# Single substitutions in a nanobody against an Xre/MbcA/ParS-like antitoxin protein

A binder at this site must cover a mostly helical surface on which small nonpolar patches lie among charged and amide side chains. Burying the nonpolar patches is generally favorable, but stripping water from their polar neighbors has a cost. The target is an antitoxin Xre/MbcA/ParS-like toxin-binding domain-containing protein from Pseudomonadota, and the binder is a 123-residue nanobody (VHH).

Target sequence: MEMLERYYSGEKDWNDFALSFSEFKDLDQVVELAGLLNGNIDVATVIWGKVGSVGAKDWIYKKVNALDKVRPIDCTEDKNLLNRLRVALMRMPC

Starting design: EVQLVESGGRLVRTGGSLRLSCAASGFTVSTANMGWFRQAPGKEREVVAAIFGSKGYTWHADFVKGRFTISRDNAKNTVYLQMNSLKPEDTAVYYCAATVNPFAGSLFFGGYWGQGTQVTVSS

Predicted complex (target, then binder):
Amino acid sequence: MEMLERYYSGEKDWNDFALSFSEFKDLDQVVELAGLLNGNIDVATVIWGKVGSVGAKDWIYKKVNALDKVRPIDCTEDKNLLNRLRVALMRMPC
Amino acid sequence: EVQLVESGGRLVRTGGSLRLSCAASGFTVSTANMGWFRQAPGKEREVVAAIFGSKGYTWHADFVKGRFTISRDNAKNTVYLQMNSLKPEDTAVYYCAATVNPFAGSLFFGGYWGQGTQVTVSS
């Protein structure tokens, strides 16, 4: 079984993708998400843009099927899990 | 060349105060995302506080809220951690981290790290 992190296309592609959400980086709720996500402001901005203001904070604590039932909050200290989260976010419908 | 140099860690008594400094070179702190992490013996490195981008929005972990304050001095290209009401549980090596890409990047994996400064809080 191939996990999503195997489809991670590199830091440049992720950074280019995340940049399109950078308008949200100054919002108080995004700053809070970034802190909870171990300082990952790029992931926080994308989660905010994809999941939305109502659900973003709750979503990071939920076991997510696309992540193989791992919680987003648990993806920040393992590079493979971080890349899994990034691919999941890149594939998530807007 | 990007460099971060932490200083100010020392032995202090419970209830004491301490100010850590992180002097940056090779980039401008005024637009960077920067943070303080700590690692106690046998524990994983954990984020303590962060300051984000040109607006300088700050975040502090709940376990230090009200006691620690992150700040920066753009003229000195330096970030600080003011640590008040110190507890033995705050004993750790404190690390400064930065990402020089203000629009993206992970502090933990994609950032630059200092060498660390030891803070020891005695009873």

All structures described here, and all gains, losses and ties in binding, are computed estimates rather than measurements. Residues are numbered sequentially along each chain, not by an antibody scheme. Each step makes one binder substitution in the baseline, the best design so far, and is carried forward only where stated.

Step 1. F109R replaces a CDR3 phenylalanine that rests against target T76, E77, D78, K79 and L82. The variant is predicted to bind far worse. It cannot be placed reliably on the target, so its contacts are unknown. The acidic neighbors apparently do not make arginine a substitute for the ring.

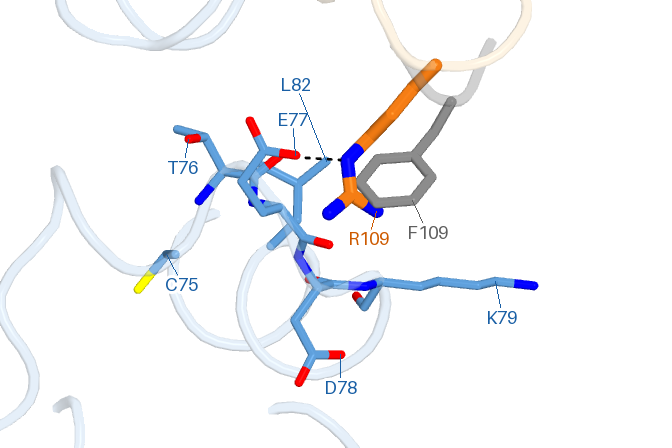
F109R beside target T76, E77, D78, K79 and L82, with the old side chain in gray, the new one in orange and target residues in blue. Each close-up shows one of several predicted models, with close polar atoms joined by dashes; a bond that most other predictions lack is treated as absent in the text.

Step 2. F109T puts a small, branched side chain in place of the same ring, against target T76 through K79 and L82. This is a much poorer predicted binder, with no dependable binding geometry. Threonine is probably too short to cover the patch.

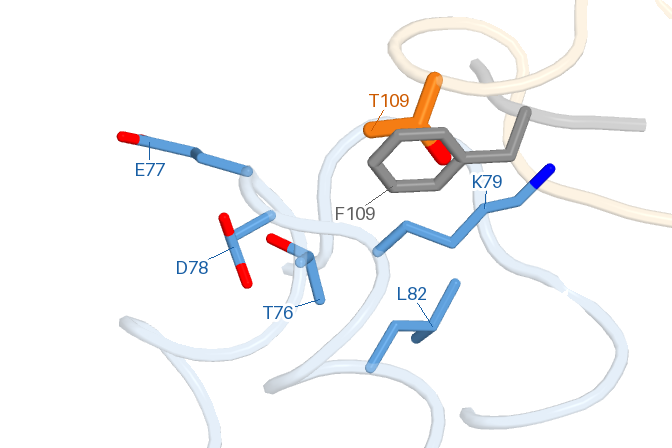
F109T with target T76, E77, D78, K79 and L82.

Step 3. F108Y adds a hydroxyl to the adjacent CDR3 ring, which lies against target E77. Predicted binding is essentially unchanged, and the baseline stands. Y108 keeps the E77 contact, suggesting that the hydroxyl matters little here. Binder F103 also reaches target S22 and K25, without evident benefit.

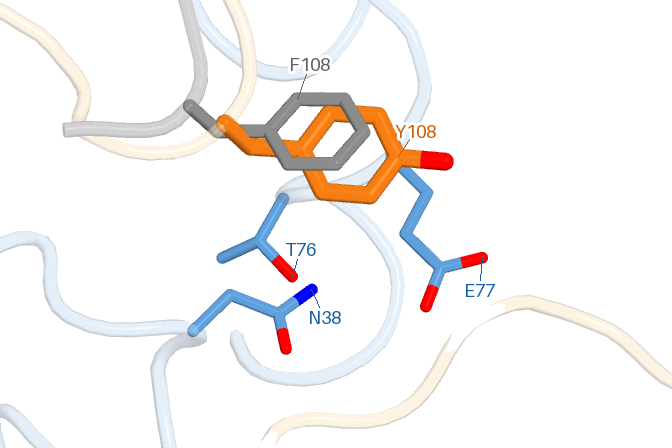
F108Y with target N38, T76 and E77.

Step 4. F109Y adds a hydroxyl to the ring that meets target T76 through K79 and L82. The design is predicted to bind worse, though the loss is smaller than with arginine or threonine. Its placement is uncertain, but the ordering suggests that an aromatic ring preserves part of what phenylalanine provides.

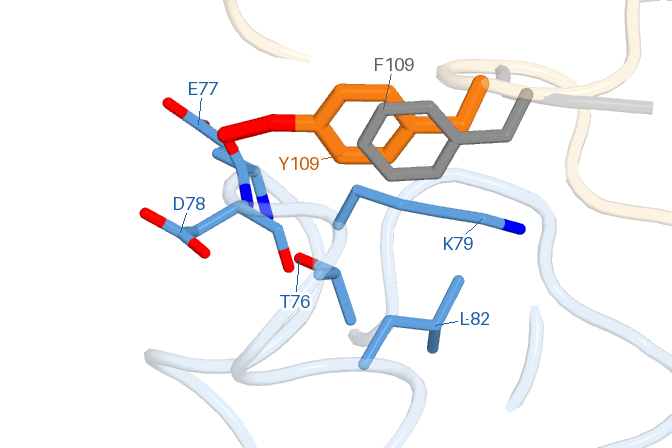
F109Y with target T76, E77, D78, K79 and L82.

Step 5. F52Y alters a CDR2 ring seated on target V31, A34 and I41. A far poorer predicted binder results, and no trustworthy complex emerges. Those target residues are all nonpolar, so the hydroxyl may be buried without room or a hydrogen-bond partner.

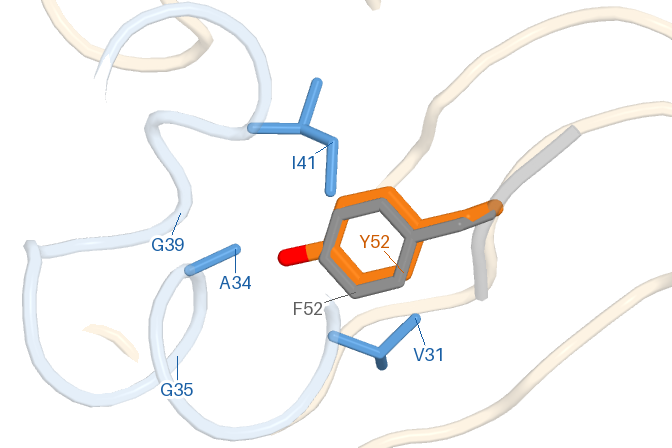
F52Y with target V31, A34, G35, G39 and I41.

Step 6. G105L adds a side chain to a CDR3 glycine whose backbone hydrogen-bonds to target D42. The variant is predicted to bind much worse. Its contacts cannot be assigned, but leucine plausibly obstructs the close backbone approach or disfavors a loop conformation open to glycine.

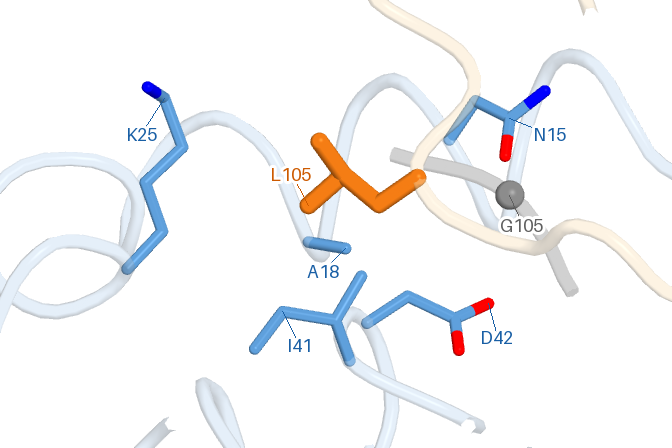
G105L with target N15, A18, K25, I41 and D42.

Step 7. S106Y enlarges a CDR3 serine that hydrogen-bonds to target N40. This design is a far poorer predicted binder and has no well-defined position on the target. Tyrosine holds its hydroxyl much farther from the backbone, so it probably loses the bond and crowds the site.

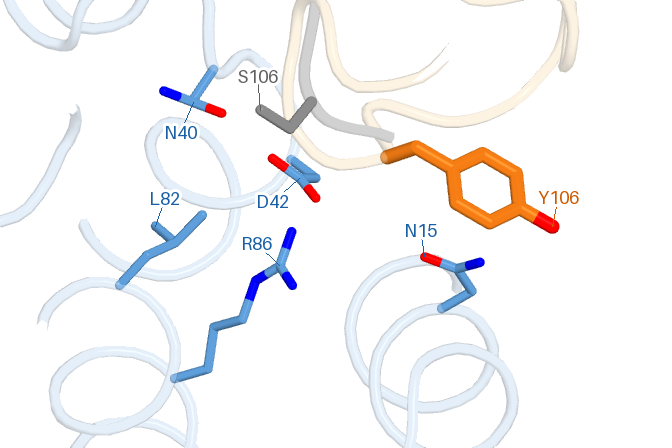
S106Y laid onto the earlier design's pose, with target N15, N40, D42, L82 and R86.

Step 8. A104T changes a CDR3 alanine that touches target N15. The variant is a better predicted binder and becomes the baseline. T104 keeps N15 and adds target L19, while binder F103 gains target S22, K25 and I41. The benefit may come both from filling a little more space and from seating the neighboring ring more fully.

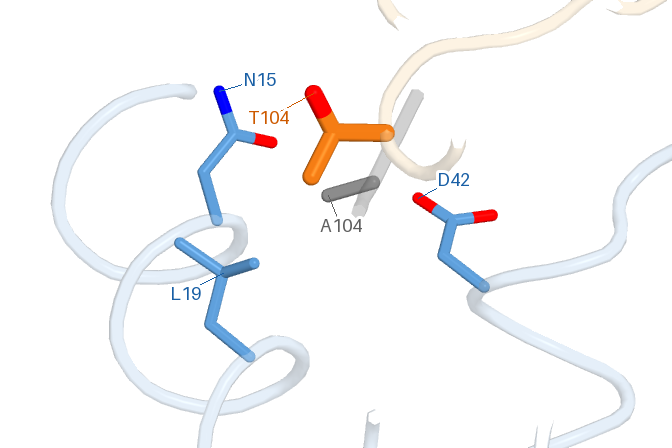
A104T with target N15, L19 and D42.

Step 9. W59T removes a CDR2 tryptophan that, in the A104T baseline, hydrogen-bonds to target E32 and lies across E32, G35 and L36. The result is predicted to bind far worse, with no reliable arrangement of the two chains. Threonine probably cannot match either the broad face of the indole or the reach of its NH.

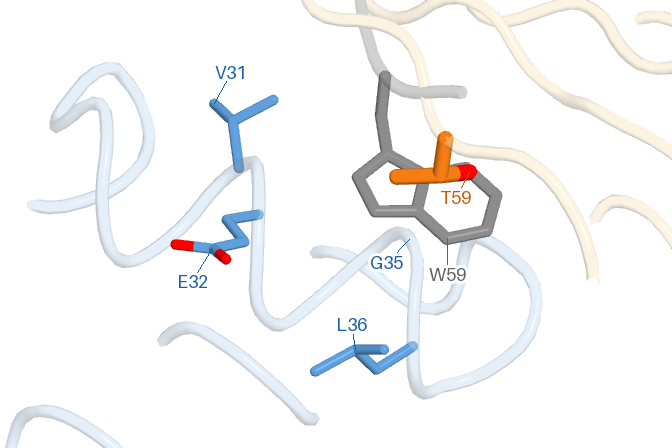
W59T with target V31, E32, G35 and L36.

Step 10. F52Y is now made alongside T104, where the original ring contacts target V31, A34, G39 and I41. It again gives a much poorer predicted binder whose placement is unresolved. The same result in both backgrounds supports the inference that this nonpolar patch does not accommodate the hydroxyl.

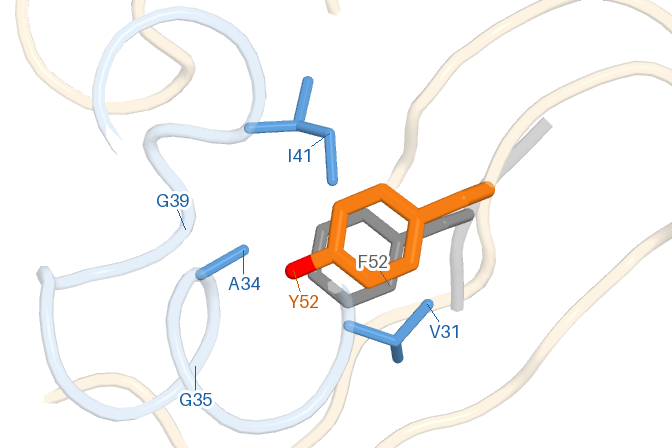
F52Y with target V31, A34, G35, G39 and I41.

Step 11. F109Y is made in the A104T baseline, whose F109 touches target E77, D78, K79 and L82. The variant is predicted to bind worse. Y109 retains only K79, and binder F103 loses target I41. The hydroxyl may displace the ring and thereby disturb other parts of CDR3.

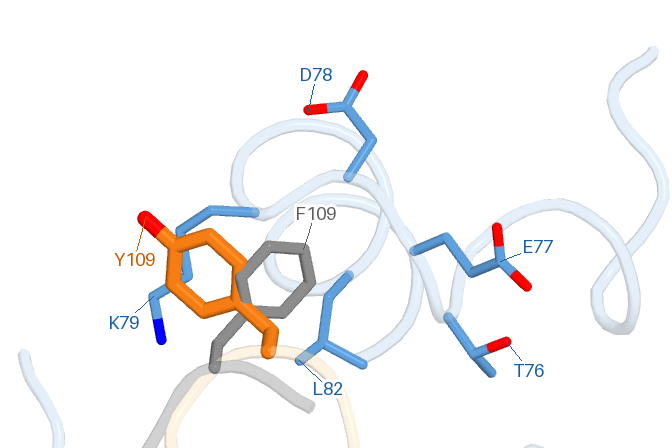
F109Y with target T76, E77, D78, K79 and L82.

Step 12. L107N exchanges a CDR3 leucine lying over target G39 for an amide of similar size. This is a far poorer predicted binder, and its contacts cannot be established. Glycine leaves the target backbone accessible, and a nonpolar side chain likely covers it at less cost than an amide that must shed water.

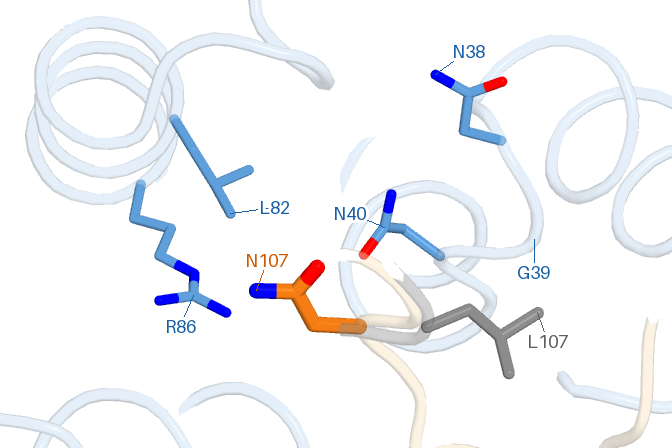
L107N laid onto the earlier design's pose, with target N38, G39, N40, L82 and R86.

Step 13. G105F places an aromatic ring on the glycine whose backbone bonds to target D42. The design is predicted to bind much worse and yields no credible complex. Together with G105L, this suggests that there is no room for bulk here, although small side chains are untested.

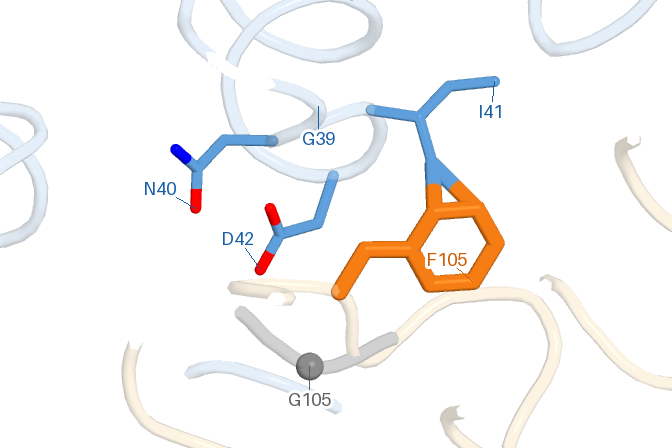
G105F with target G39, N40, I41 and D42.

Step 14. F103R replaces a CDR3 ring surrounded by target A18, L19, S22, K25, I41, D42 and T45. The outcome is a far poorer predicted binder with no settled orientation. Burying a positive charge in this partly nonpolar pocket, near K25, probably costs more than pairing with D42 could return.

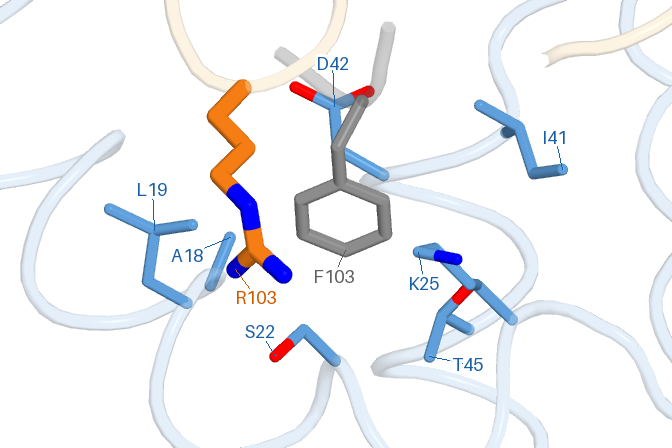
F103R laid onto the earlier design's pose, with target A18, L19, S22, K25, I41, D42 and T45.

Step 15. F103S puts a small polar residue in place of the same ring, in the pocket that includes target A18, L19 and I41. The variant is predicted to bind worse, though less severely than F103R. S103 only grazes target N15, L19 and D42. Leaving the pocket largely empty appears less costly than introducing a long, charged side chain.

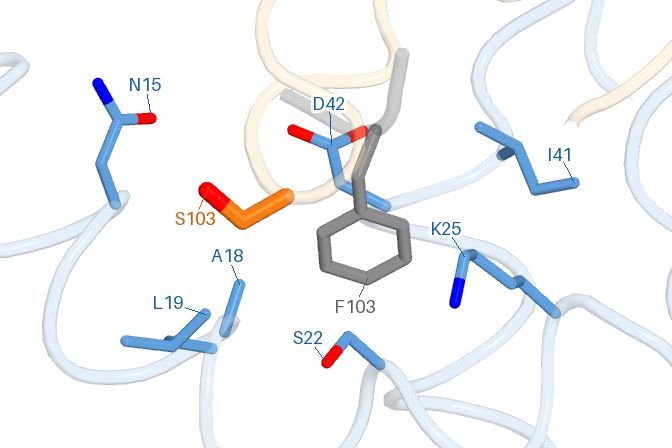
F103S with target N15, A18, L19, S22, K25, I41 and D42.

Step 16. F108K exchanges the ring lying against target E77 for a flexible, positively charged side chain. The design is predicted to bind far better and becomes the baseline, carrying both T104 and K108. K108 forms a salt bridge with E77, and binder framework residue E44 no longer sits close to that like charge. Added attraction and reduced repulsion may both contribute.

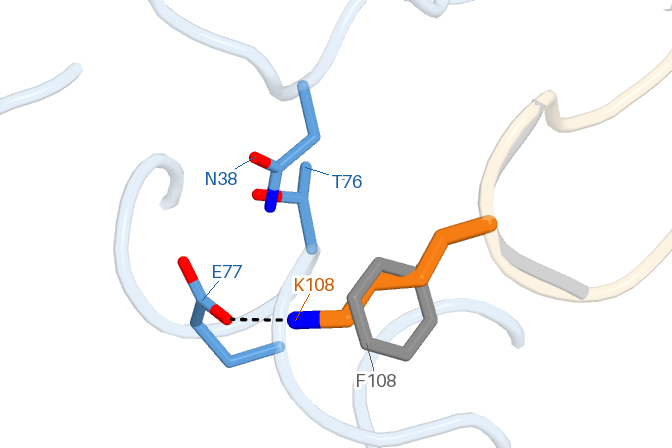
F108K with target N38, T76 and E77.

Step 17. K108Y substitutes tyrosine for the lysine paired with target E77. This variant is a poorer predicted binder, so K108 stays. Y108 touches E77 without a salt bridge, and binder E44 is again near E77. Binder F109 regains target L82, which evidently does not compensate. Since tyrosine and phenylalanine behave alike in step 3, charge is the likely source of lysine's advantage.

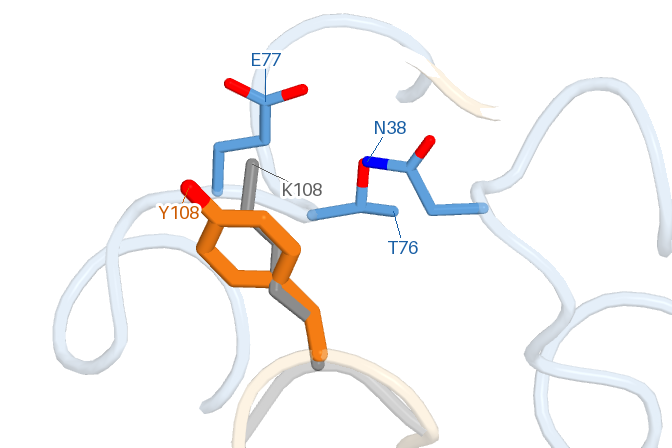
K108Y with target N38, T76 and E77.

The best design overall combines A104T and F108K. It is predicted to bind far better than the starting design, and its interface is modelled with moderate confidence.

Final design: EVQLVESGGRLVRTGGSLRLSCAASGFTVSTANMGWFRQAPGKEREVVAAIFGSKGYTWHADFVKGRFTISRDNAKNTVYLQMNSLKPEDTAVYYCAATVNPFTGSLKFGGYWGQGTQVTVSS

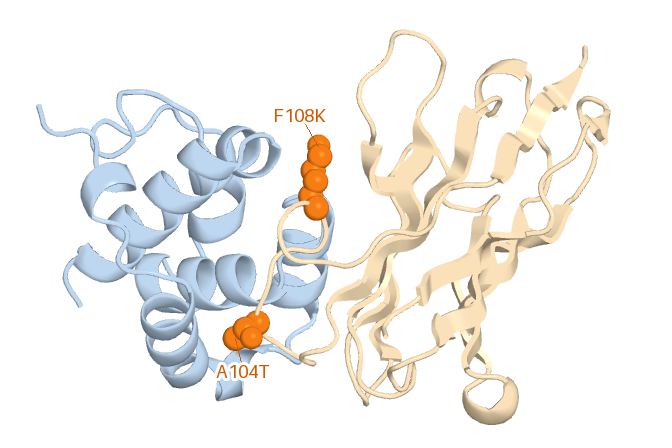
The final complex, with the target in pale blue, the binder in pale orange and the substituted side chains T104 and K108 as orange spheres.

The predictions favor an interface carried by CDR2 and CDR3, with aromatic side chains on several separate patches. These are phenylalanine at binder position 52 against target V31, A34 and I41, tryptophan at 59 across target E32 to L36, phenylalanine at 103 in the pocket around target L19 and I41, and phenylalanine at 109 along target E77 to K79. Binder K55 forms a salt bridge with target D26, and binder Y57 touches target D26 and V31, but no substitution tests either one.

In the middle of CDR3, the predictions favor a close fit: threonine over alanine at 104, glycine at 105 for the backbone bond to target D42, serine at 106 for the bond to target N40, and nonpolar leucine at 107 over target G39. At 108 they prefer a positive charge facing target E77 to an aromatic ring. They disfavor bulk at 105 or 106, an added hydroxyl at 52 or 109, an amide at 107, and small residues at 59, 103 or 109. A nearby acidic residue is not sufficient reason to add positive charge, because lysine improves predicted binding at 108 while arginine sharply reduces it at 103 and 109.